Interviewer: What chemical problem does this site pose?

Designer: The target, a PIN domain-containing protein from Coriobacteriia, presents helices rich in small side chains beside a loop bearing proline and tryptophan, with charged residues nearby. A binder has to cover the nonpolar surface while accommodating those charges. Every effect on binding described here is predicted by computation, as is every structure, and none is measured.

Interviewer: The target sequence is: MLLDTNVWLDYYLPWRGGHAVARQLIERALEDNRTLAYAVSTVKDVYYMVAAEHKRAERAAAGSLSDSAAQAATATAWGCINNMQAIACAVPLDHTDVWMATKQRALHGDFEDDLVIASSMRGKVDYLVTNDEALLRHCPVAALNATDMCKLLEIRQE

The starting design, an 83-residue minibinder, is: SDAFEESLQPEARKVLQQSMKDLKAWLQRKHGDKFSEETINGIVNTFKAFLREYVALGVSEEEEQIKKVNEKKDLMIIFFENM

In silico complex, binder last:
């Protein structure tokens, strides 16, 4: 199953409302030895968001961001993506996927959604897991929200 | 020692203080050959600063405060386990 960027962020950033469900989903998939996947572009977004949130927290606590605090926030973000690469497989993206997304702009106005769709198809994933209603409605691959994916895994554990 | 720690319910404050000590000791054992003492202290301070923001968003119940401290501690260990 391919998880979109927001499901990964829900997992790594515990203040997000989706954290509990994302944690349940990922832990269950690992217990069941199911393949987790991500689009290559997702790893960049996760790195920058995790680093930015920890840097923002340091600035709020200290009034400024020292070099050592910035290095610690960066180390935390590197640890996050190292874990992501350890538990999941990247789906590659090339210029064909970008070109296809630009051709479909008039039909699907969201470029990021078009890239997620392209990645899901290239990866031949069984499911795309997303909480985005547009993706749930328009994806040619079977798309489920994180809650419903958890329910499906419970039914199919045998 | 600081205003954030004093703002926590009593048991949540104890859990935070113990979690900082445990995380520091774990980082020293796991990565003391790769990380300087300053970097390890920085990571522990980043953990605390993140919880300050997170708890400041309206988490007032002691049990919820403890849960959030433990959740972030678990994630910090996950982040650094394979480095």

The first step changes the binder from Y to N at position 54 and F to I at position 80. What happens?

Designer: It ranks much lower than the start. Binder Y54, in helix 3, originally rests against target P14 and W15 and hydrogen-bonds to their backbone, while binder F80, in helix 4, covers target A75 and T76. The variant has no reliably modelled placement. Losing aromatic surface may be responsible, but neither edit can be singled out. The start remains the current lead.

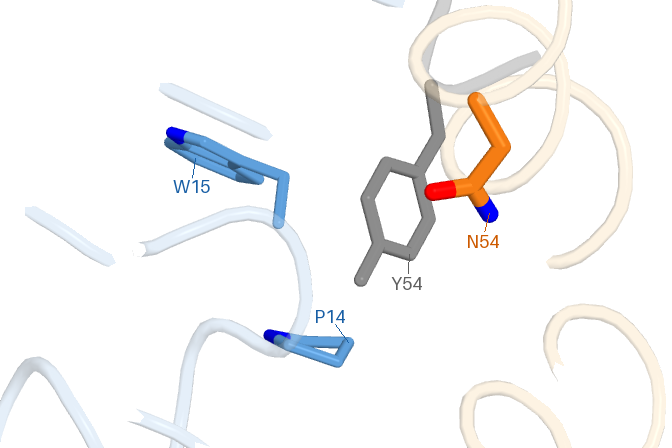
Y to N at position 54, overlaid on the earlier pose near target P14 and W15, with the old side chain gray, the new one orange and target residues blue. Only one of the repeated predictions is pictured each time, with dashes for its possible hydrogen bonds; the discussion ignores those that don't recur across predictions.

Interviewer: What about F to M at position 50 with K to L at position 72?

Designer: Predicted binding is improved, and both edits enter the current lead. Binder M50 keeps the phenylalanine's contacts with target P14, W15 and H54. Binder position 72 trades a hydrogen bond to target H54 for nonpolar contact with P14. A better hydrophobic fit around the loop is plausible, though the edits come together and other contacts shift: binder F35 and I43 reach target A75, and binder D74 loses its salt bridge to target R23.

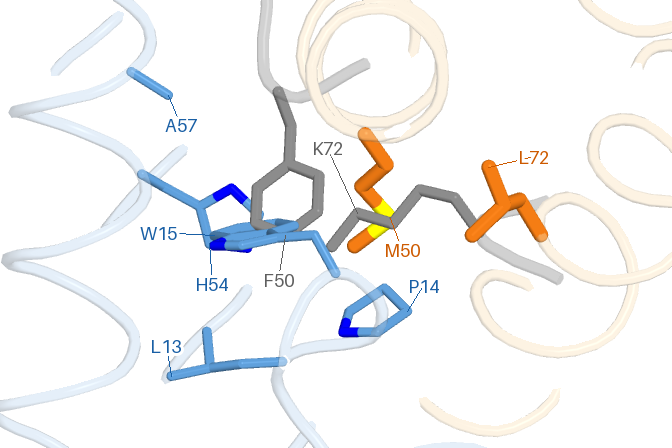
F to M at position 50 and K to L at position 72, with target P14, W15 and H54.

Interviewer: And L to H at position 75 with M to H at position 83?

Designer: That ranks far below the current lead. Binder L75 lies against target P14, and binder M83 against target G79 and N82. With two more polar rings in their place, the complex is too uncertain for new contacts to be described.

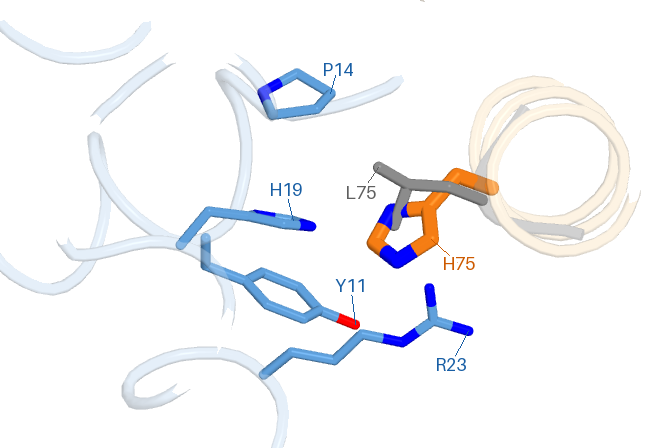
L to H at position 75, near target Y11, P14, H19 and R23.

Interviewer: How does L to N at position 57 fare alongside M to T at position 83?

Designer: Predicted binding is essentially unchanged, so the current lead stays. Binder position 57 gives up a glancing contact with target W15, and the shorter T83 at the binder's tip only brushes target G79 and N82. Both positions seem tolerant, which hints that position 75 matters more in the previous step.

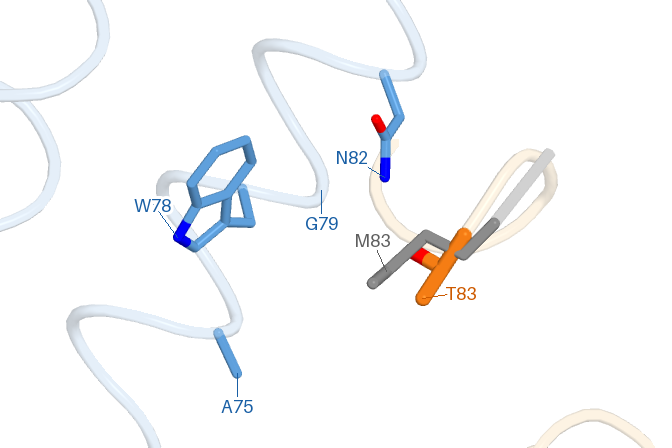
M to T at position 83, near target W78, G79 and N82.

Interviewer: Next come I to L at position 43 and N to P at position 82.

Designer: The variant ranks about level, and neither edit is kept. Binder L43 retains target A72 but lets go of A75, and binder P82 lacks the asparagine's contact with target A86. Binder Y54 also leaves the target loop, while binder F79 gains target G79, so losses and gains may offset each other.

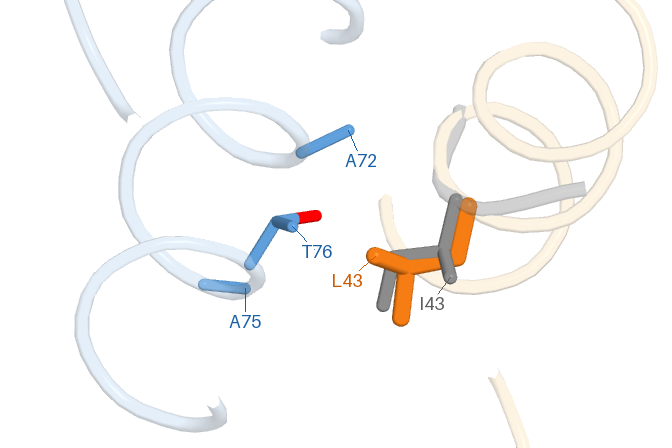
I to L at position 43, beside target A72, A75 and T76.

Interviewer: What follows from L to F at position 57 and D to R at position 74?

Designer: Predicted binding is sharply reduced. Binder F57 meets target W15 more fully than the leucine does, but binder R74 puts a positive charge near target R23, where the aspartate offers a negative one. The backbone hydrogen bond linking binder E71 to that arginine disappears too. Repulsion is a likely cause, although this step does not isolate it.

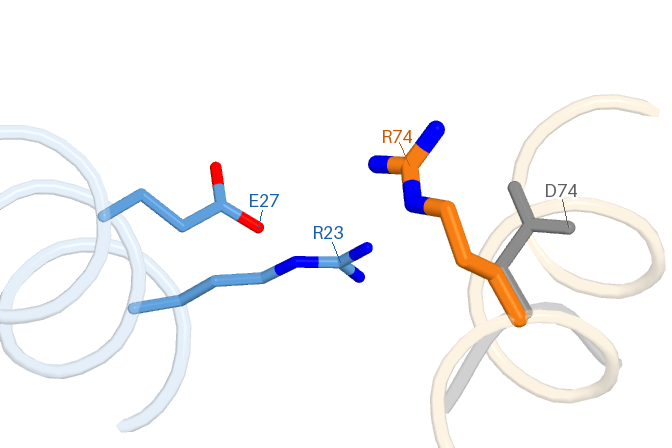
D to R at position 74, with target R23 and E27.

Interviewer: Suppose the only edit is D to Y at position 74.

Designer: It ranks lower. Like the aspartate, the tyrosine just grazes target R23, but binder E71 again loses its bond there, and binder F79 slips off target T76. Both replacements remove a negative charge near the arginine, so the aspartate may help even without a steady salt bridge.

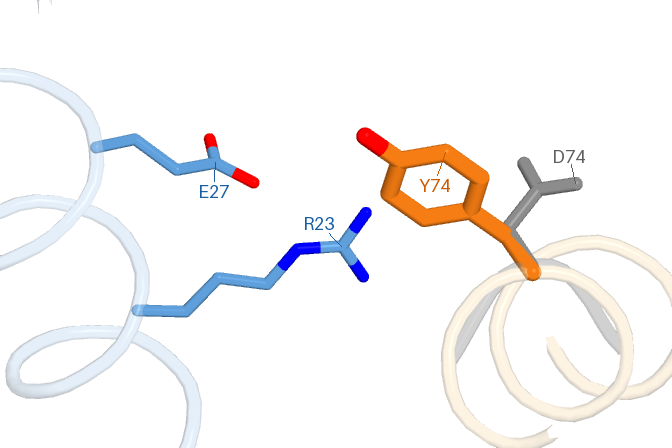
D to Y at position 74, with target R23 and E27.

Interviewer: What about L to V at position 57 plus L to N at position 75?

Designer: The pair ranks much lower. Binder V57 has no lasting contact, and binder N75 hydrogen-bonds to target R23 instead of covering P14. Binder E71 swaps its backbone bond to that arginine for a salt bridge. The new polar contacts apparently cannot replace the lost nonpolar ones.

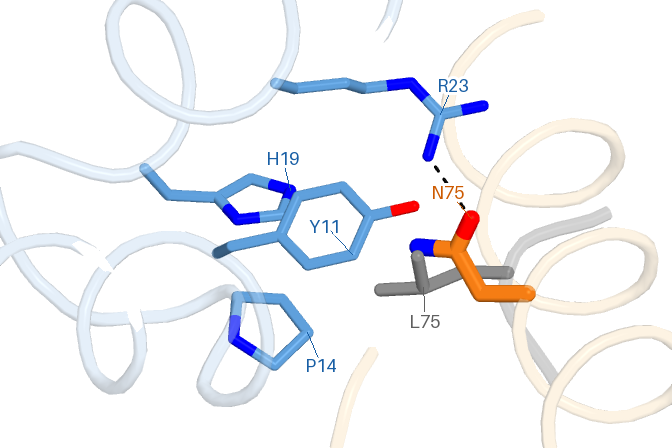
L to N at position 75, among target Y11, P14, H19 and R23.

Interviewer: And E to Y at position 71?

Designer: Predicted binding is reduced. In place of the backbone hydrogen bond to target R23, binder Y71 lies against target H19 and R23 and hydrogen-bonds to both. Those richer contacts do not explain the result. Losing a negative charge near the arginine may count, as may binder F79 parting from target T76.

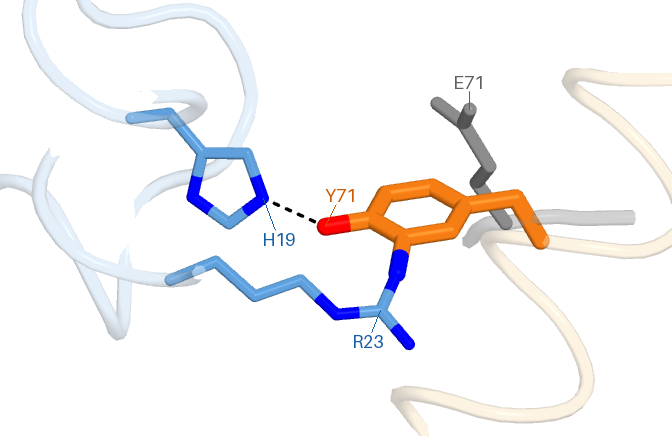
E to Y at position 71, beside target H19 and R23.

Interviewer: The next step combines M to R at position 50 with L to V at position 57.

Designer: It ranks far lower. Binder R50 keeps the methionine's partners and adds hydrogen bonds to target H54 and the backbone of target Y12, while binder V57 loses the leucine's faint touch on target W15. Binder L75, however, moves off target P14. Burying a charge costs favorable interactions with water, and that may outweigh the added bonds.

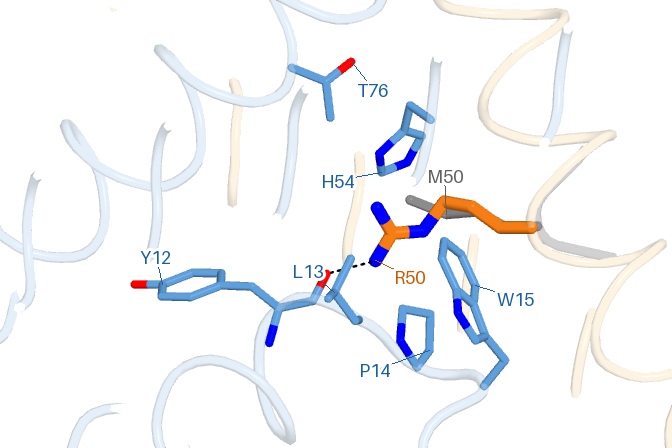
M to R at position 50, with target Y12, P14, W15 and H54.

Interviewer: How about M to S at position 76 and N to I at position 82?

Designer: Predicted binding is reduced. Binder S76 lacks the methionine's light contact with target T76, and binder I82 meets target A86 less closely than the asparagine. Binder Y54 leaves the loop as well, but it also does so in an earlier step that ranks level, so the cause is unclear.

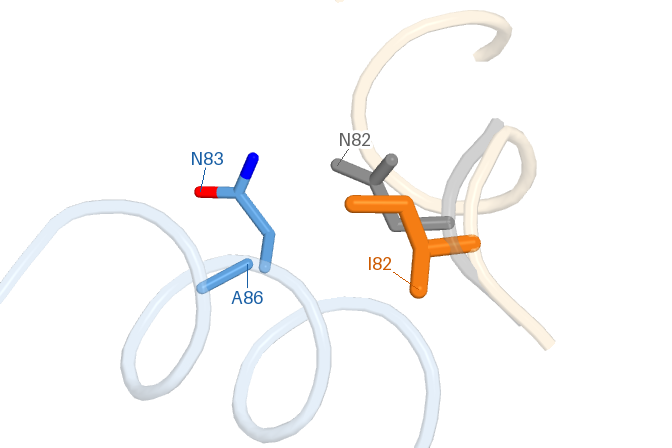
N to I at binder position 82, near target N83 and A86.

Interviewer: What does L to K at position 75 do alone?

Designer: It ranks far below the current lead. The leucine's contact with target P14 gives way to a complex with no dependable arrangement. A charged amine probably suits neither the proline's nonpolar ring nor nearby target R23.

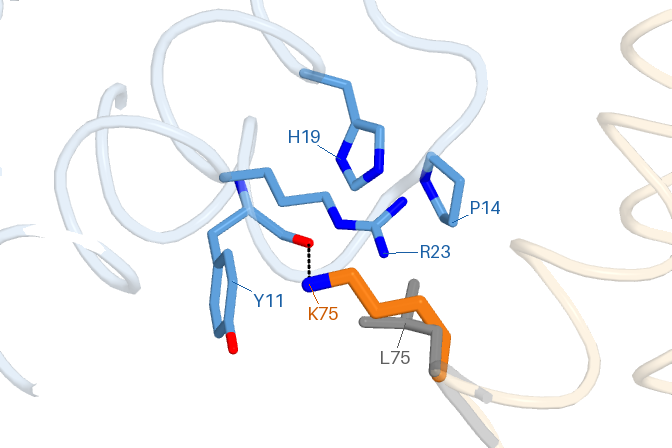
L to K at position 75, near target Y11, P14, H19 and R23.

Interviewer: And N to M at position 82?

Designer: That ranks lower. Binder M82 only skims target A86, which the asparagine sits against, and binder F79 loses target T76. Since the proline variant gives up the same alanine without an overall penalty, that contact alone is no explanation.

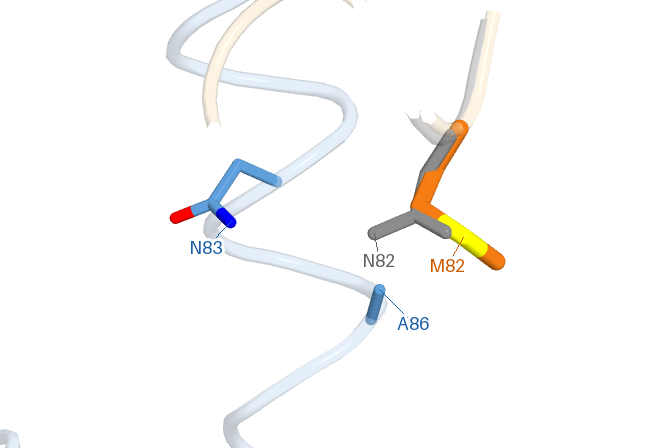
N to M at binder position 82, near target N83 and A86.

Interviewer: What happens with L to F at position 75?

Designer: Predicted binding is greatly reduced, leaving the current lead in place. The ring keeps target P14 and also reaches Y11, Y12, H19 and R23. Meanwhile binder E71 loses its bond to target R23, and binder N82 leaves target A86. The extra bulk may unseat helix 4, which suggests that size matters here as well as hydrophobicity.

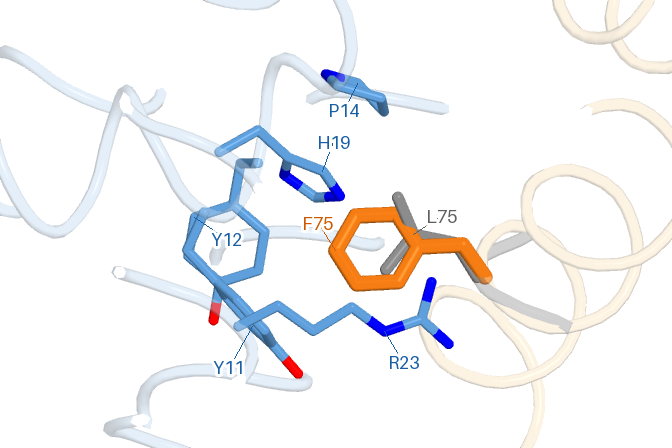
L to F at position 75, among target Y11, Y12, P14, H19 and R23.

Interviewer: How does F to I at position 79 fare?

Designer: It ranks higher and becomes the current lead. Binder I79 keeps the phenylalanine's contacts with target Y12, T76 and C80 and adds G79. A compact, branched side chain may settle more closely against this helix, where glycine leaves the backbone exposed. The gain comes even though binder Y54 loses its loop contacts.

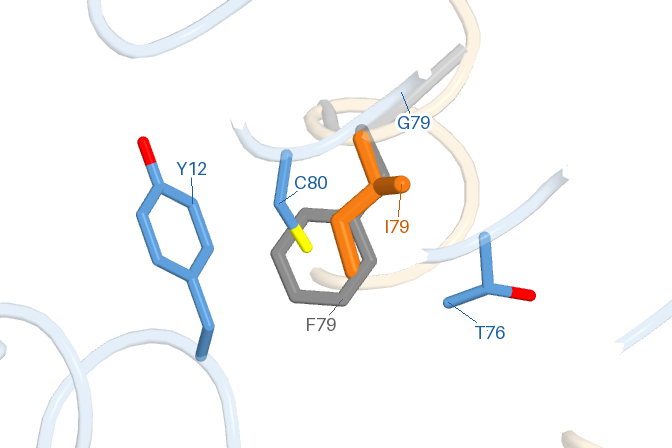
F to I at binder position 79, with target Y12, T76, G79 and C80.

Interviewer: And T to V at position 39 together with A to N at position 49?

Designer: Predicted binding is greatly improved, and both edits are kept. Binder V39 rests against target Q71, replacing the threonine's hydrogen bond. Binder A49 has no consistent partner, whereas N49 hydrogen-bonds to target E58, as binder N45 now does too. Amide donors suit a carboxylate, and valine is easier to bury than threonine, so either edit or both could be responsible.

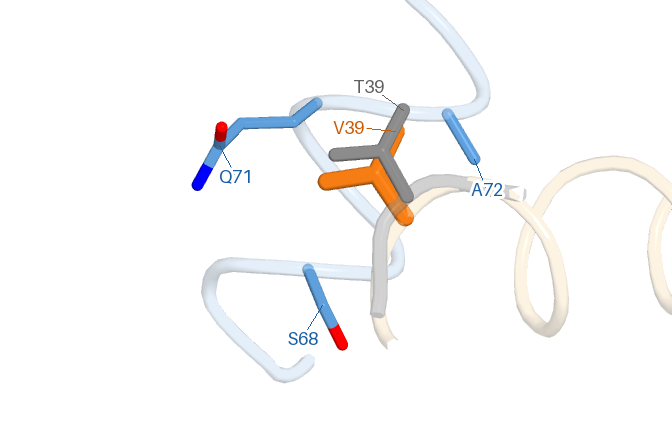
T to V at position 39, beside target S68, Q71 and A72.

Interviewer: Which design ranks highest overall?

Designer: That one, which carries V39, N49, M50, L72 and I79 and ranks far above the start. Its interface is modelled with confidence, and its sequence is: SDAFEESLQPEARKVLQQSMKDLKAWLQRKHGDKFSEEVINGIVNTFKNMLREYVALGVSEEEEQIKKVNELKDLMIIIFENM

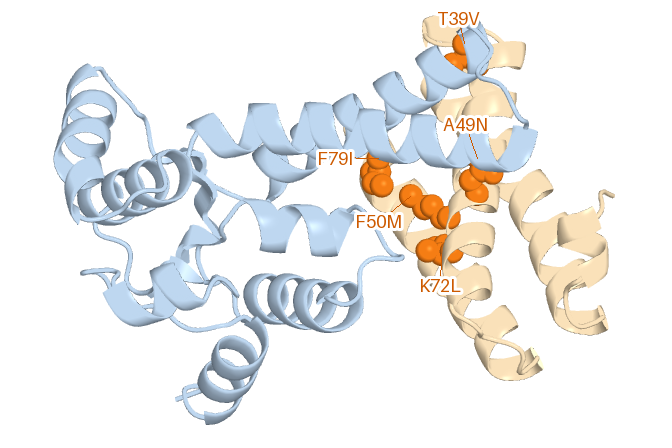
The whole final complex, with the target pale blue, the binder pale orange and side chains that differ from the start as orange spheres.

Interviewer: So what does this target want from a binder?

Designer: The predictions favor medium-sized nonpolar side chains at the center of the interface. Binder M50, L72 and L75 gather around target P14, and binder I79 fits against target T76, G79 and C80, with binder F80 and I43 extending the cover along that helix. The evidence is clearest for leucine at position 75 and isoleucine at position 79, where single edits isolate the effect.

Around that center they favor complementary polar groups: binder N45 and N49 toward target E58, binder E53 paired with target R56, and acidic side chains at binder positions 71 and 74 near target R23. Binder V39 and N49 are supported only as a pair.

They disfavor polar or bulky replacements at binder position 75, methionine at binder position 82 and, judging partly from paired edits, positive charge at binder position 50 or near target R23. Extra contacts alone are a poor guide, because predicted binding appears to depend more on whether a side chain's size and charge suit its surroundings.